# Refining a nanobody against a response regulator receiver domain

The target is a response regulator receiver domain protein from Planctomycetota. The site considered here spans parts of its helices, a strand and neighbouring loops.

Target sequence: MTKTLLDCGNCGPDFNSIRQMVKTNFGASVIQSHGTEDTLQILREKKIDLVTVNRKLDRDYTDGMEVIRAIKADPEVGSVPVMLVTNYEEHQEAAIKEGCVRGFGKLSVSDDSTRQLLEPFLANNQGQTDRQRKTQSNPQS

Starting nanobody: QVQLQESGGGLVQAGGSLRLSCAASGNKFLLNYMGWYRQAPGKEREFVAAIARGGSTNYADSVKGRFTISRDNAKNTVYLQMNSLKPEDTAVYYCASLNTLYWGQGTQVTVSS

Here is the predicted structure of the unmutated complex.
Amino acid sequence: MTKTLLDCGNCGPDFNSIRQMVKTNFGASVIQSHGTEDTLQILREKKIDLVTVNRKLDRDYTDGMEVIRAIKADPEVGSVPVMLVTNYEEHQEAAIKEGCVRGFGKLSVSDDSTRQLLEPFLANNQGQTDRQRKTQSNPQS
Amino acid sequence: QVQLQESGGGLVQAGGSLRLSCAASGNKFLLNYMGWYRQAPGKEREFVAAIARGGSTNYADSVKGRFTISRDNAKNTVYLQMNSLKPEDTAVYYCASLNTLYWGQGTQVTVSS
């Protein structure tokens, strides 16, 4: 079953980088949002397996932690896993205290460590099968 | 900040079953998302299963249908029921907090054919 990522608050190029990365690694779909109101609406209407929230939202430059707090305070959707997108450790620690899982930064989107962070939430049969075929087939560099 | 202790590993014949346990302690926000990883000799650690405090689960393709992750939030304990075990399931199994990426010392599972 295809997993869906909701990516909140990233500009077009960063959104596209995240979308391509999760499609390549997991075959996952990505939906975009830009702030608290549209994020909560999407979470109520669609099955979302993971939310990523940019630290500084792309449209109004407000703090993505406000979106995170709103998600976690909502009894209907607050159980969804959420990651903060930031390169700064102190921001990740603050997000974890608000109930997030550890996220990643834009500088590390293509790193294998980022893939490993996402795997518990986005792995599925299609992605697992494709990765096993690559790993077990002819050696590739 | 997080303490994780795995137990329940051992030697089992192919087709058999084992139940792993992970006793966890720490701040509740650091235990919201728990999981199991495994590492066979000479291989990378790989994801096995994850569970949220609310009960939502996810599994690696290689174990789906055979393994079941569960949790008892009152006891802060996570379980992995492993059925229909195969020799390729042989590994050290690690309980992990996905919030922090900490894991325990692991428990050995050996499946003989």

All structures, and all gains, losses and ties in binding, are computed rather than measured. Residues are numbered sequentially along each chain, not by an antibody scheme.

All three of the binder's recognition loops, CDR1 to CDR3, meet the target. Binder residues Phe47, Ala50 and Leu98 gather around target Pro120, while binder Tyr33, Asn58 and Asn99 supply hydrogen bonds. Each candidate is made from, and compared with, the working design, meaning the best so far.

## Phenylalanine in place of Leu98

For binding, phenylalanine in place of Leu98 is predicted to be detrimental. The CDR3 leucine rests against target Pro120 and Phe121, whereas the candidate cannot be placed reliably. Both side chains are hydrophobic, so the ring's size or shape may be the difficulty. Leucine stays.

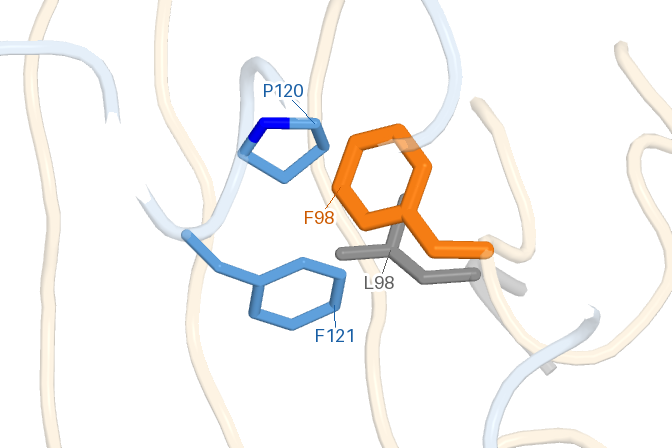
Phenylalanine (orange) replaces binder Leu98 (gray) beside target Pro120 and Phe121 (blue). In every panel, a dashed line is a polar contact in that particular model; the description keeps to bonds found in a majority of the models.

## Valine in place of Leu101

Valine in place of Leu101 probably makes little difference to computed binding. This CDR3 leucine touches target Arg102 and Leu117, while the shorter valine keeps no consistent contact, suggesting that this packing contributes little. The working design retains leucine.

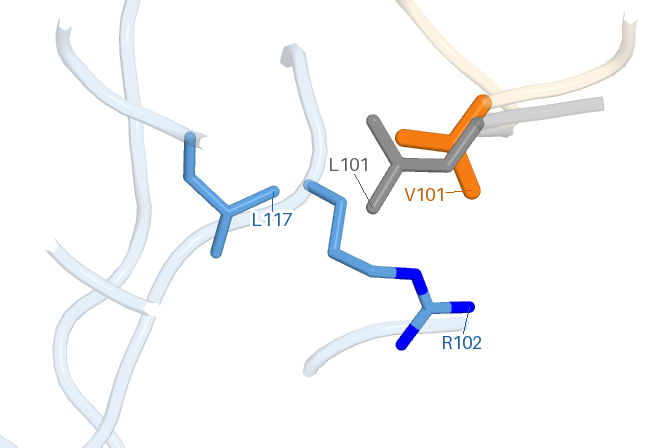
Valine replaces binder Leu101 near target Arg102 and Leu117.

## Arginine in place of Leu98

With arginine in place of Leu98, the binder is expected to show a large loss in affinity. Leucine's fit against target Pro120 and Phe121 gives way to an uncertain arrangement, plausibly because burying a charge against nonpolar rings is costly. The replacement is dropped.

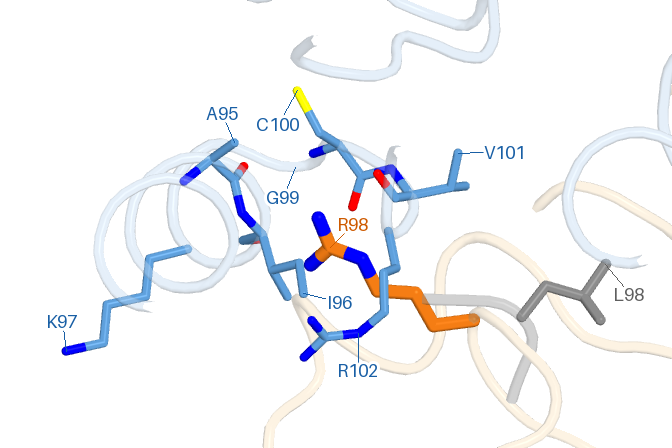
Arginine in place of binder Leu98 is overlaid on the earlier pose, near target Ile96, Val101 and Arg102.

## Glycine in place of Asn32, arginine in place of Leu101

What glycine in place of Asn32 and arginine in place of Leu101 do together is reduce predicted binding. Asn32 in CDR1 only grazes target Gly99, and Leu101 meets target Arg102 and Leu117. The candidate's contacts are uncertain. Glycine may loosen the loop, or the two arginines may repel, but the effects cannot be separated. Neither replacement is kept.

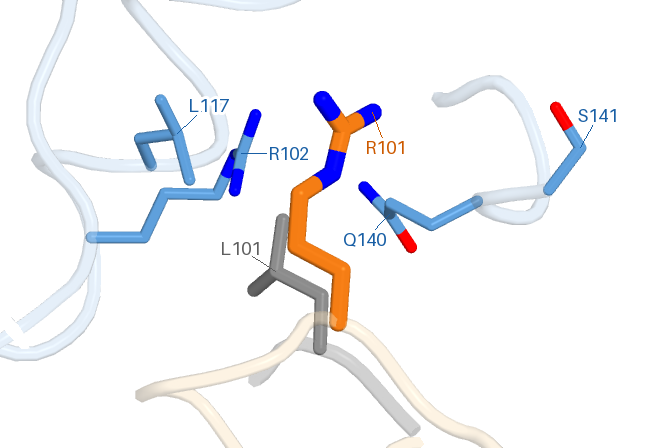
Arginine replaces binder Leu101, shown with target Arg102 and Leu117.

## Leucine in place of Asn99

Leucine in place of Asn99 may, by prediction, render the binder less potent. This CDR3 asparagine forms a backbone-to-backbone hydrogen bond with target Arg102, and no dependable complex emerges with leucine. Since leucine has the same backbone groups, that bond alone does not explain the loss. The working design stands.

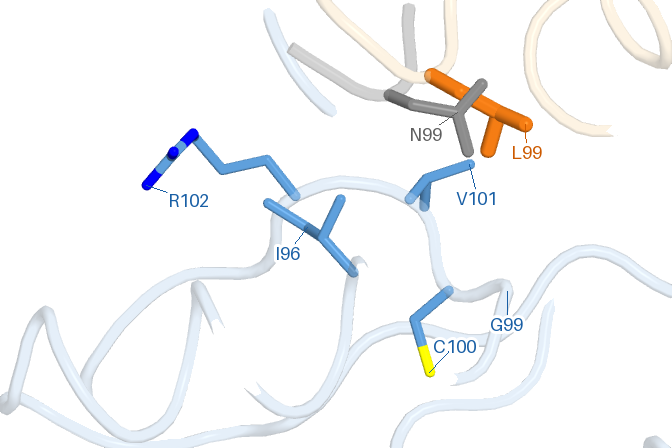
Leucine replaces binder Asn99 near target Cys100, Val101 and Arg102.

## Asparagine in place of Phe29, aspartate in place of Asn58

Introducing asparagine in place of Phe29 and aspartate in place of Asn58 is expected to lower binding sharply. Phe29 in CDR1 merely brushes target Gly99, but Asn58 in CDR2 hydrogen-bonds to target Lys3 and the backbone of target Pro120. The candidate's placement is unresolved. Aspartate's lack of a side-chain hydrogen donor could matter, although either replacement may contribute. Both are discarded.

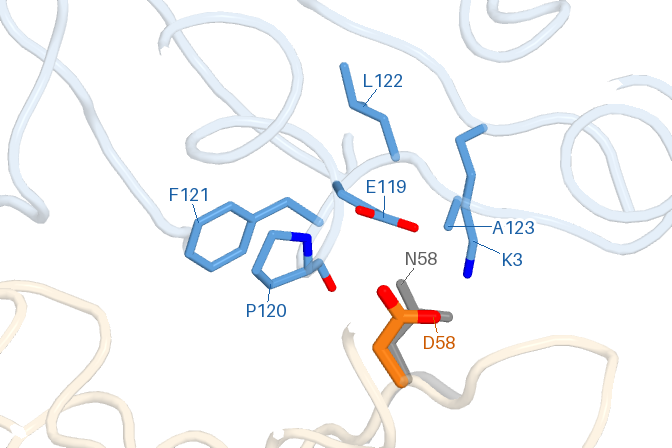
Aspartate in place of binder Asn58 is overlaid on the earlier pose, near target Lys3, Glu119 and Pro120.

## Leucine in place of Tyr33

As far as modelled binding goes, leucine in place of Tyr33 is detrimental. The CDR1 tyrosine hydrogen-bonds to the target backbone at Ser79 and Val80 and lies against target Pro81, Val101 and Phe121. Leucine yields no settled pose, perhaps because it offers neither the hydroxyl nor the broad ring. Tyrosine stays.

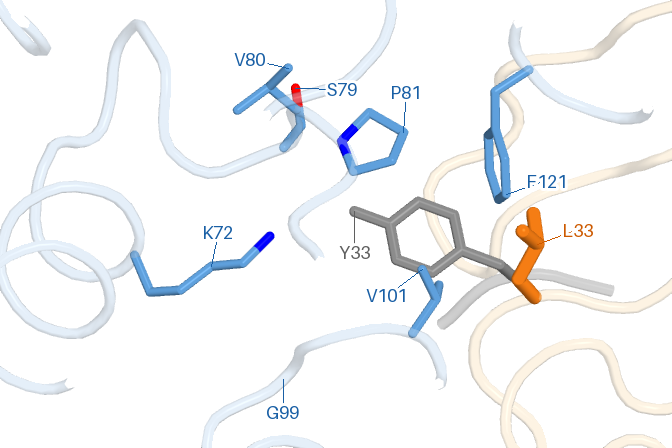
Leucine replaces binder Tyr33 near target Ser79, Val80, Pro81 and Phe121.

## Glutamine in place of Asn99

Glutamine in place of Asn99 is predicted to improve binding. The backbone bond to target Arg102 gives way to a hydrogen bond with the backbone of target Cys100 and packing against target Val101. Binder Asn58 also gains packing against target Pro120. Glutamine remains polar, and its extra carbon may permit a different fit. This candidate becomes the working design.

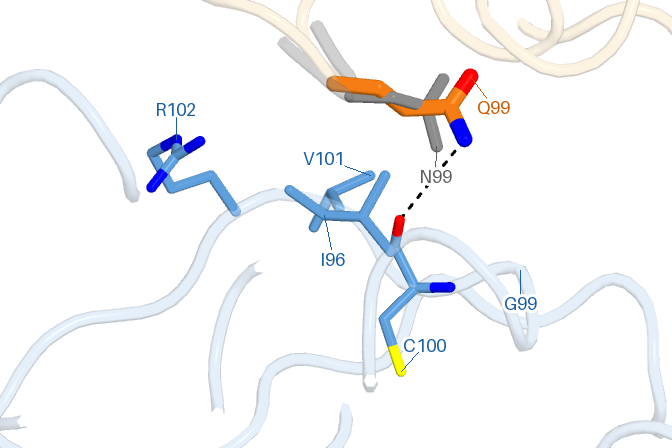
Glutamine replaces binder Asn99 near target Cys100, Val101 and Arg102.

## Valine in place of Tyr59, leucine in place of Gln99

With valine in place of Tyr59 and leucine in place of Gln99, the binder shows a large loss in computed affinity. Tyr59 in CDR2 only skims target Ala123 and Asn125, while Gln99 engages target Cys100 and Val101. The new contacts cannot be assigned. Leucine's earlier loss at position 99 implicates it, though valine may add harm. Neither is retained.

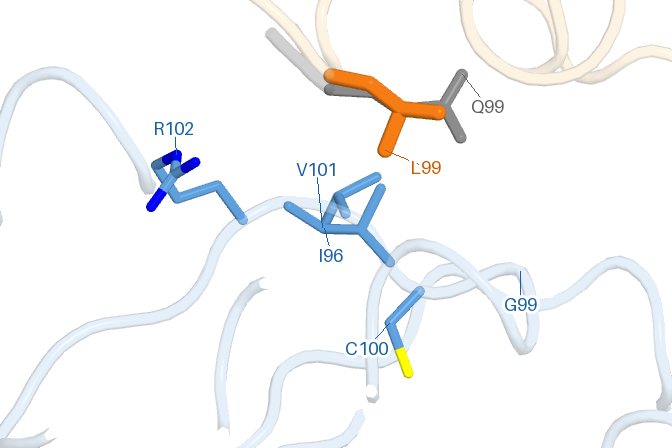
Leucine replaces binder Gln99 near target Ile96, Cys100 and Val101.

## Leucine in place of Asn58

What leucine in place of Asn58 does is greatly reduce modelled binding. The asparagine now hydrogen-bonds to target Lys3 and to the target backbone at Pro120 and Ala123. Leucine is similar in size but nonpolar, and its candidate has no clear pose, suggesting that the amide's bonds matter. Asparagine stays.

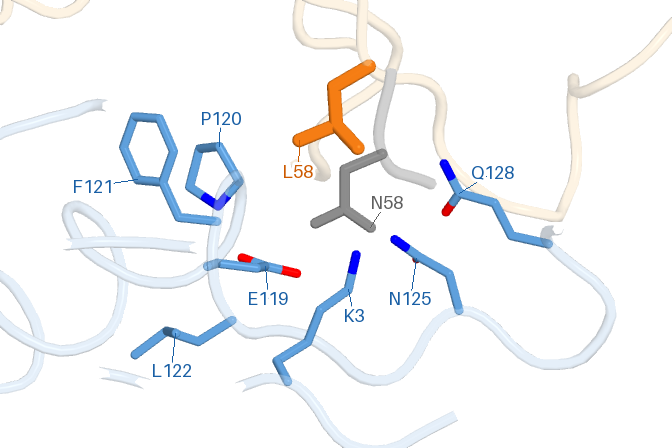
Leucine replaces binder Asn58 near target Lys3 and Pro120.

## Arginine in place of Tyr33, phenylalanine in place of Leu98

Arginine in place of Tyr33 with phenylalanine in place of Leu98 is expected to render the binder far less potent. Both original residues touch the nonpolar patch around target Phe121, and the candidate cannot be positioned with confidence. Phenylalanine is already unfavorable alone, and a charge here may compound the loss. Both are dropped.

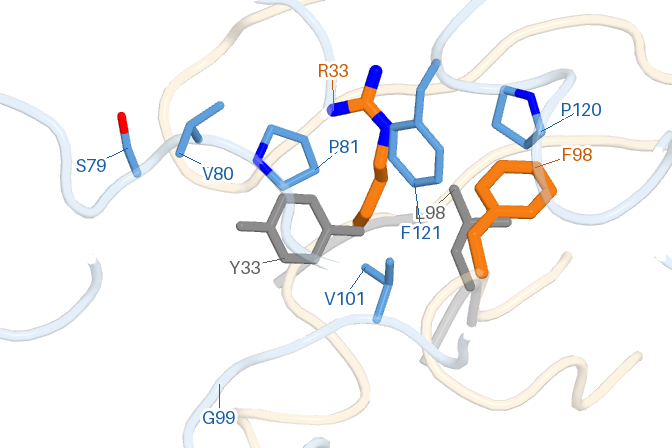
Arginine and phenylalanine in place of binder Tyr33 and Leu98 are overlaid on the earlier pose, near target Pro81, Pro120 and Phe121.

## Isoleucine in place of Phe29

Introducing isoleucine in place of Phe29 raises predicted binding. Phenylalanine has no lasting target contact in the working design, whereas isoleucine settles against target Gly99. Glycine leaves the backbone accessible, and a compact, branched side chain may fit there better than a ring. Isoleucine is carried forward.

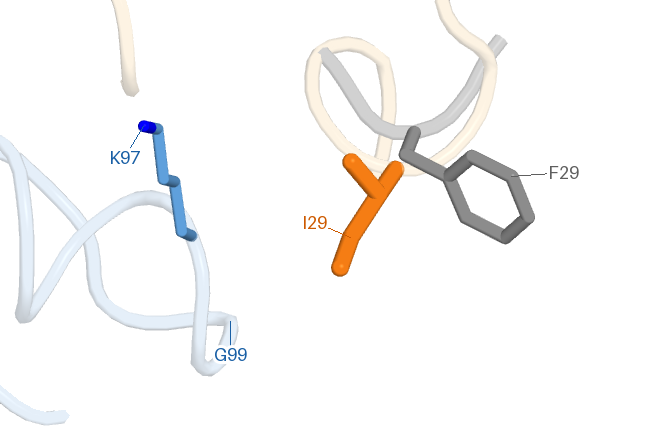
Isoleucine replaces binder Phe29 near target Lys97 and Gly99.

## Serine in place of Gln99

For computed binding, serine in place of Gln99 is beneficial. Serine preserves the hydrogen bond to the backbone of target Cys100 but loses the packing against target Val101, so contacts alone do not explain the gain. A shorter side chain may sacrifice less freedom on binding. Serine joins the working design.

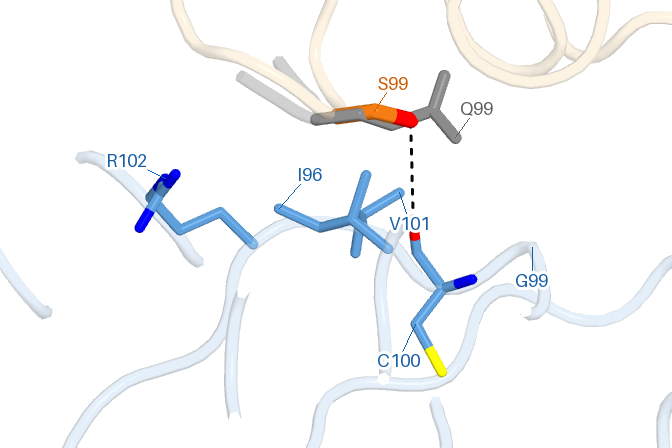
Serine replaces binder Gln99 near target Cys100 and Val101.

## Aspartate in place of Asn58

Aspartate in place of Asn58 is predicted to impair binding severely. Asparagine bonds to the target backbone at Pro120 and Ala123, while the aspartate candidate has no trustworthy pose. Like leucine, aspartate cannot donate a side-chain hydrogen bond to a backbone carbonyl, which may explain both losses. Asparagine is retained.

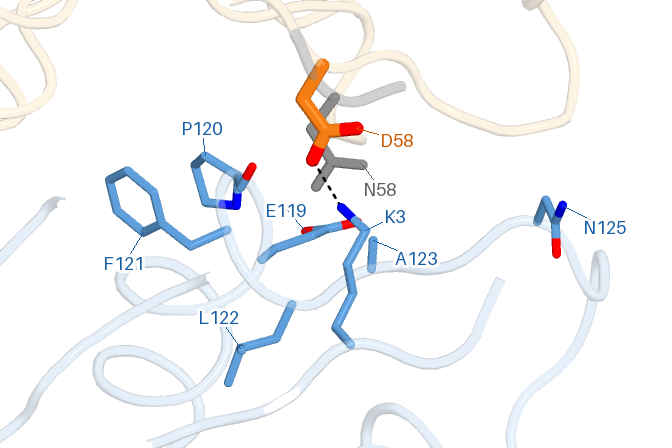
Aspartate replaces binder Asn58 near target Glu119, Pro120 and Ala123.

## Tryptophan in place of Tyr59, threonine in place of Ser99

With tryptophan in place of Tyr59 and threonine in place of Ser99, the binder is expected to gain affinity. Tyrosine grazes target Ala123, and tryptophan only lightly touches target Ala123 and Asn125. Threonine, which adds a methyl group to serine, trades the bond to target Cys100 for a backbone-to-backbone bond with target Arg102 and packing against target Ile96.

Elsewhere, binder Tyr33 regains packing with target Phe121, and binder Leu101 loses its packing with target Arg102. Neither replacement is tested alone, so the gain belongs to the pair. Both are kept.

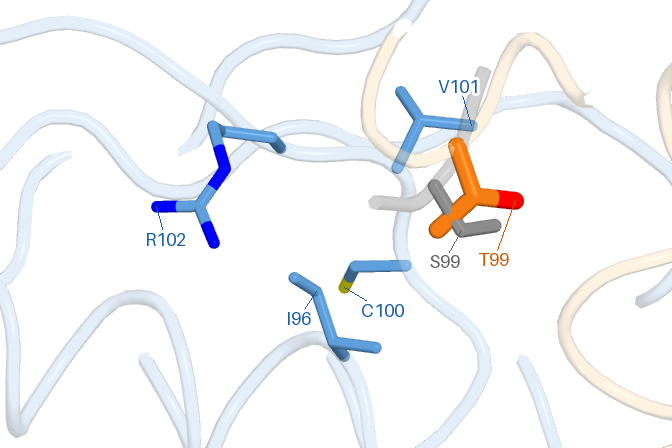
Threonine replaces binder Ser99 near target Ile96, Cys100 and Arg102.

## Glycine in place of Asn58, phenylalanine in place of Leu98

What glycine in place of Asn58 and phenylalanine in place of Leu98 do is cut predicted binding steeply. Glycine loses the bonds to target Pro120 and Ala123 and scarcely reaches target Lys3. Phenylalanine still meets target Pro120, but the binder shifts and its Ile29 no longer rests on target Gly99. Lost bonds and added bulk may both contribute. Neither replacement is adopted.

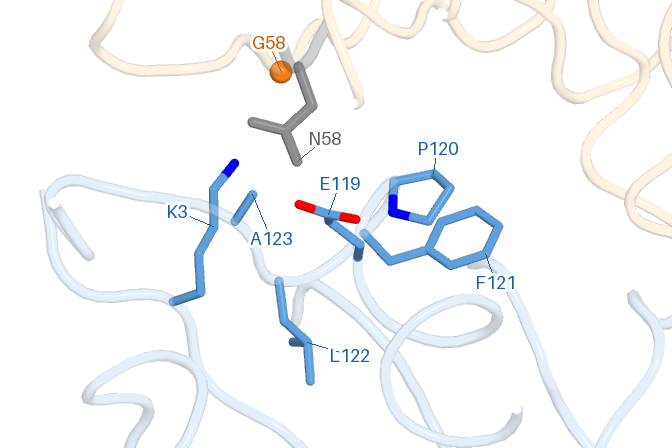
Glycine replaces binder Asn58 near target Lys3, Pro120 and Ala123.

## The resulting design

The best design overall carries isoleucine in place of Phe29, tryptophan in place of Tyr59 and threonine in place of Asn99. It is predicted to bind far better than the starting nanobody, and its interface is modelled with confidence.

Final sequence: QVQLQESGGGLVQAGGSLRLSCAASGNKILLNYMGWYRQAPGKEREFVAAIARGGSTNWADSVKGRFTISRDNAKNTVYLQMNSLKPEDTAVYYCASLTTLYWGQGTQVTVSS

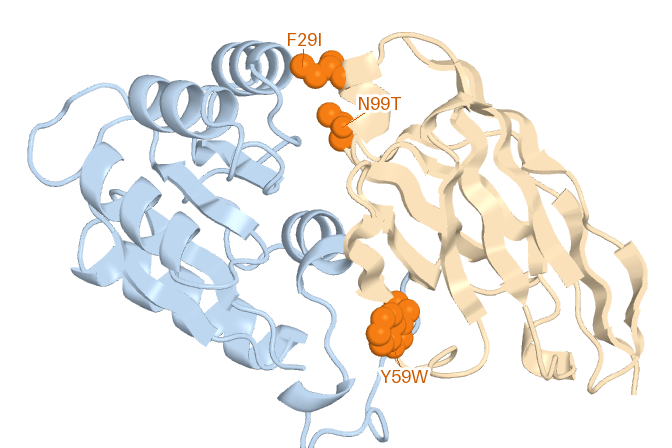
The final complex shows the target in pale blue and the binder in pale orange, with the replaced side chains as orange spheres.

## What this target wants from a binder

The predictions favor nonpolar packing around target Pro120, supplied by binder Phe47, Ala50 and Leu98, together with hydrogen bonds to the target backbone. Binder position 33 suits tyrosine, with its ring and hydroxyl, and position 58 suits asparagine's neutral amide. Binder position 29 favors compact, hydrophobic isoleucine, and position 99 a small polar residue: serine, or threonine when paired with Trp59. Binder position 101 tolerates leucine or valine.

On the binder, the predictions argue against phenylalanine or arginine at 98, leucine at 33 or 99, and giving up the amide at 58, where every candidate that removes it suffers a large computed loss.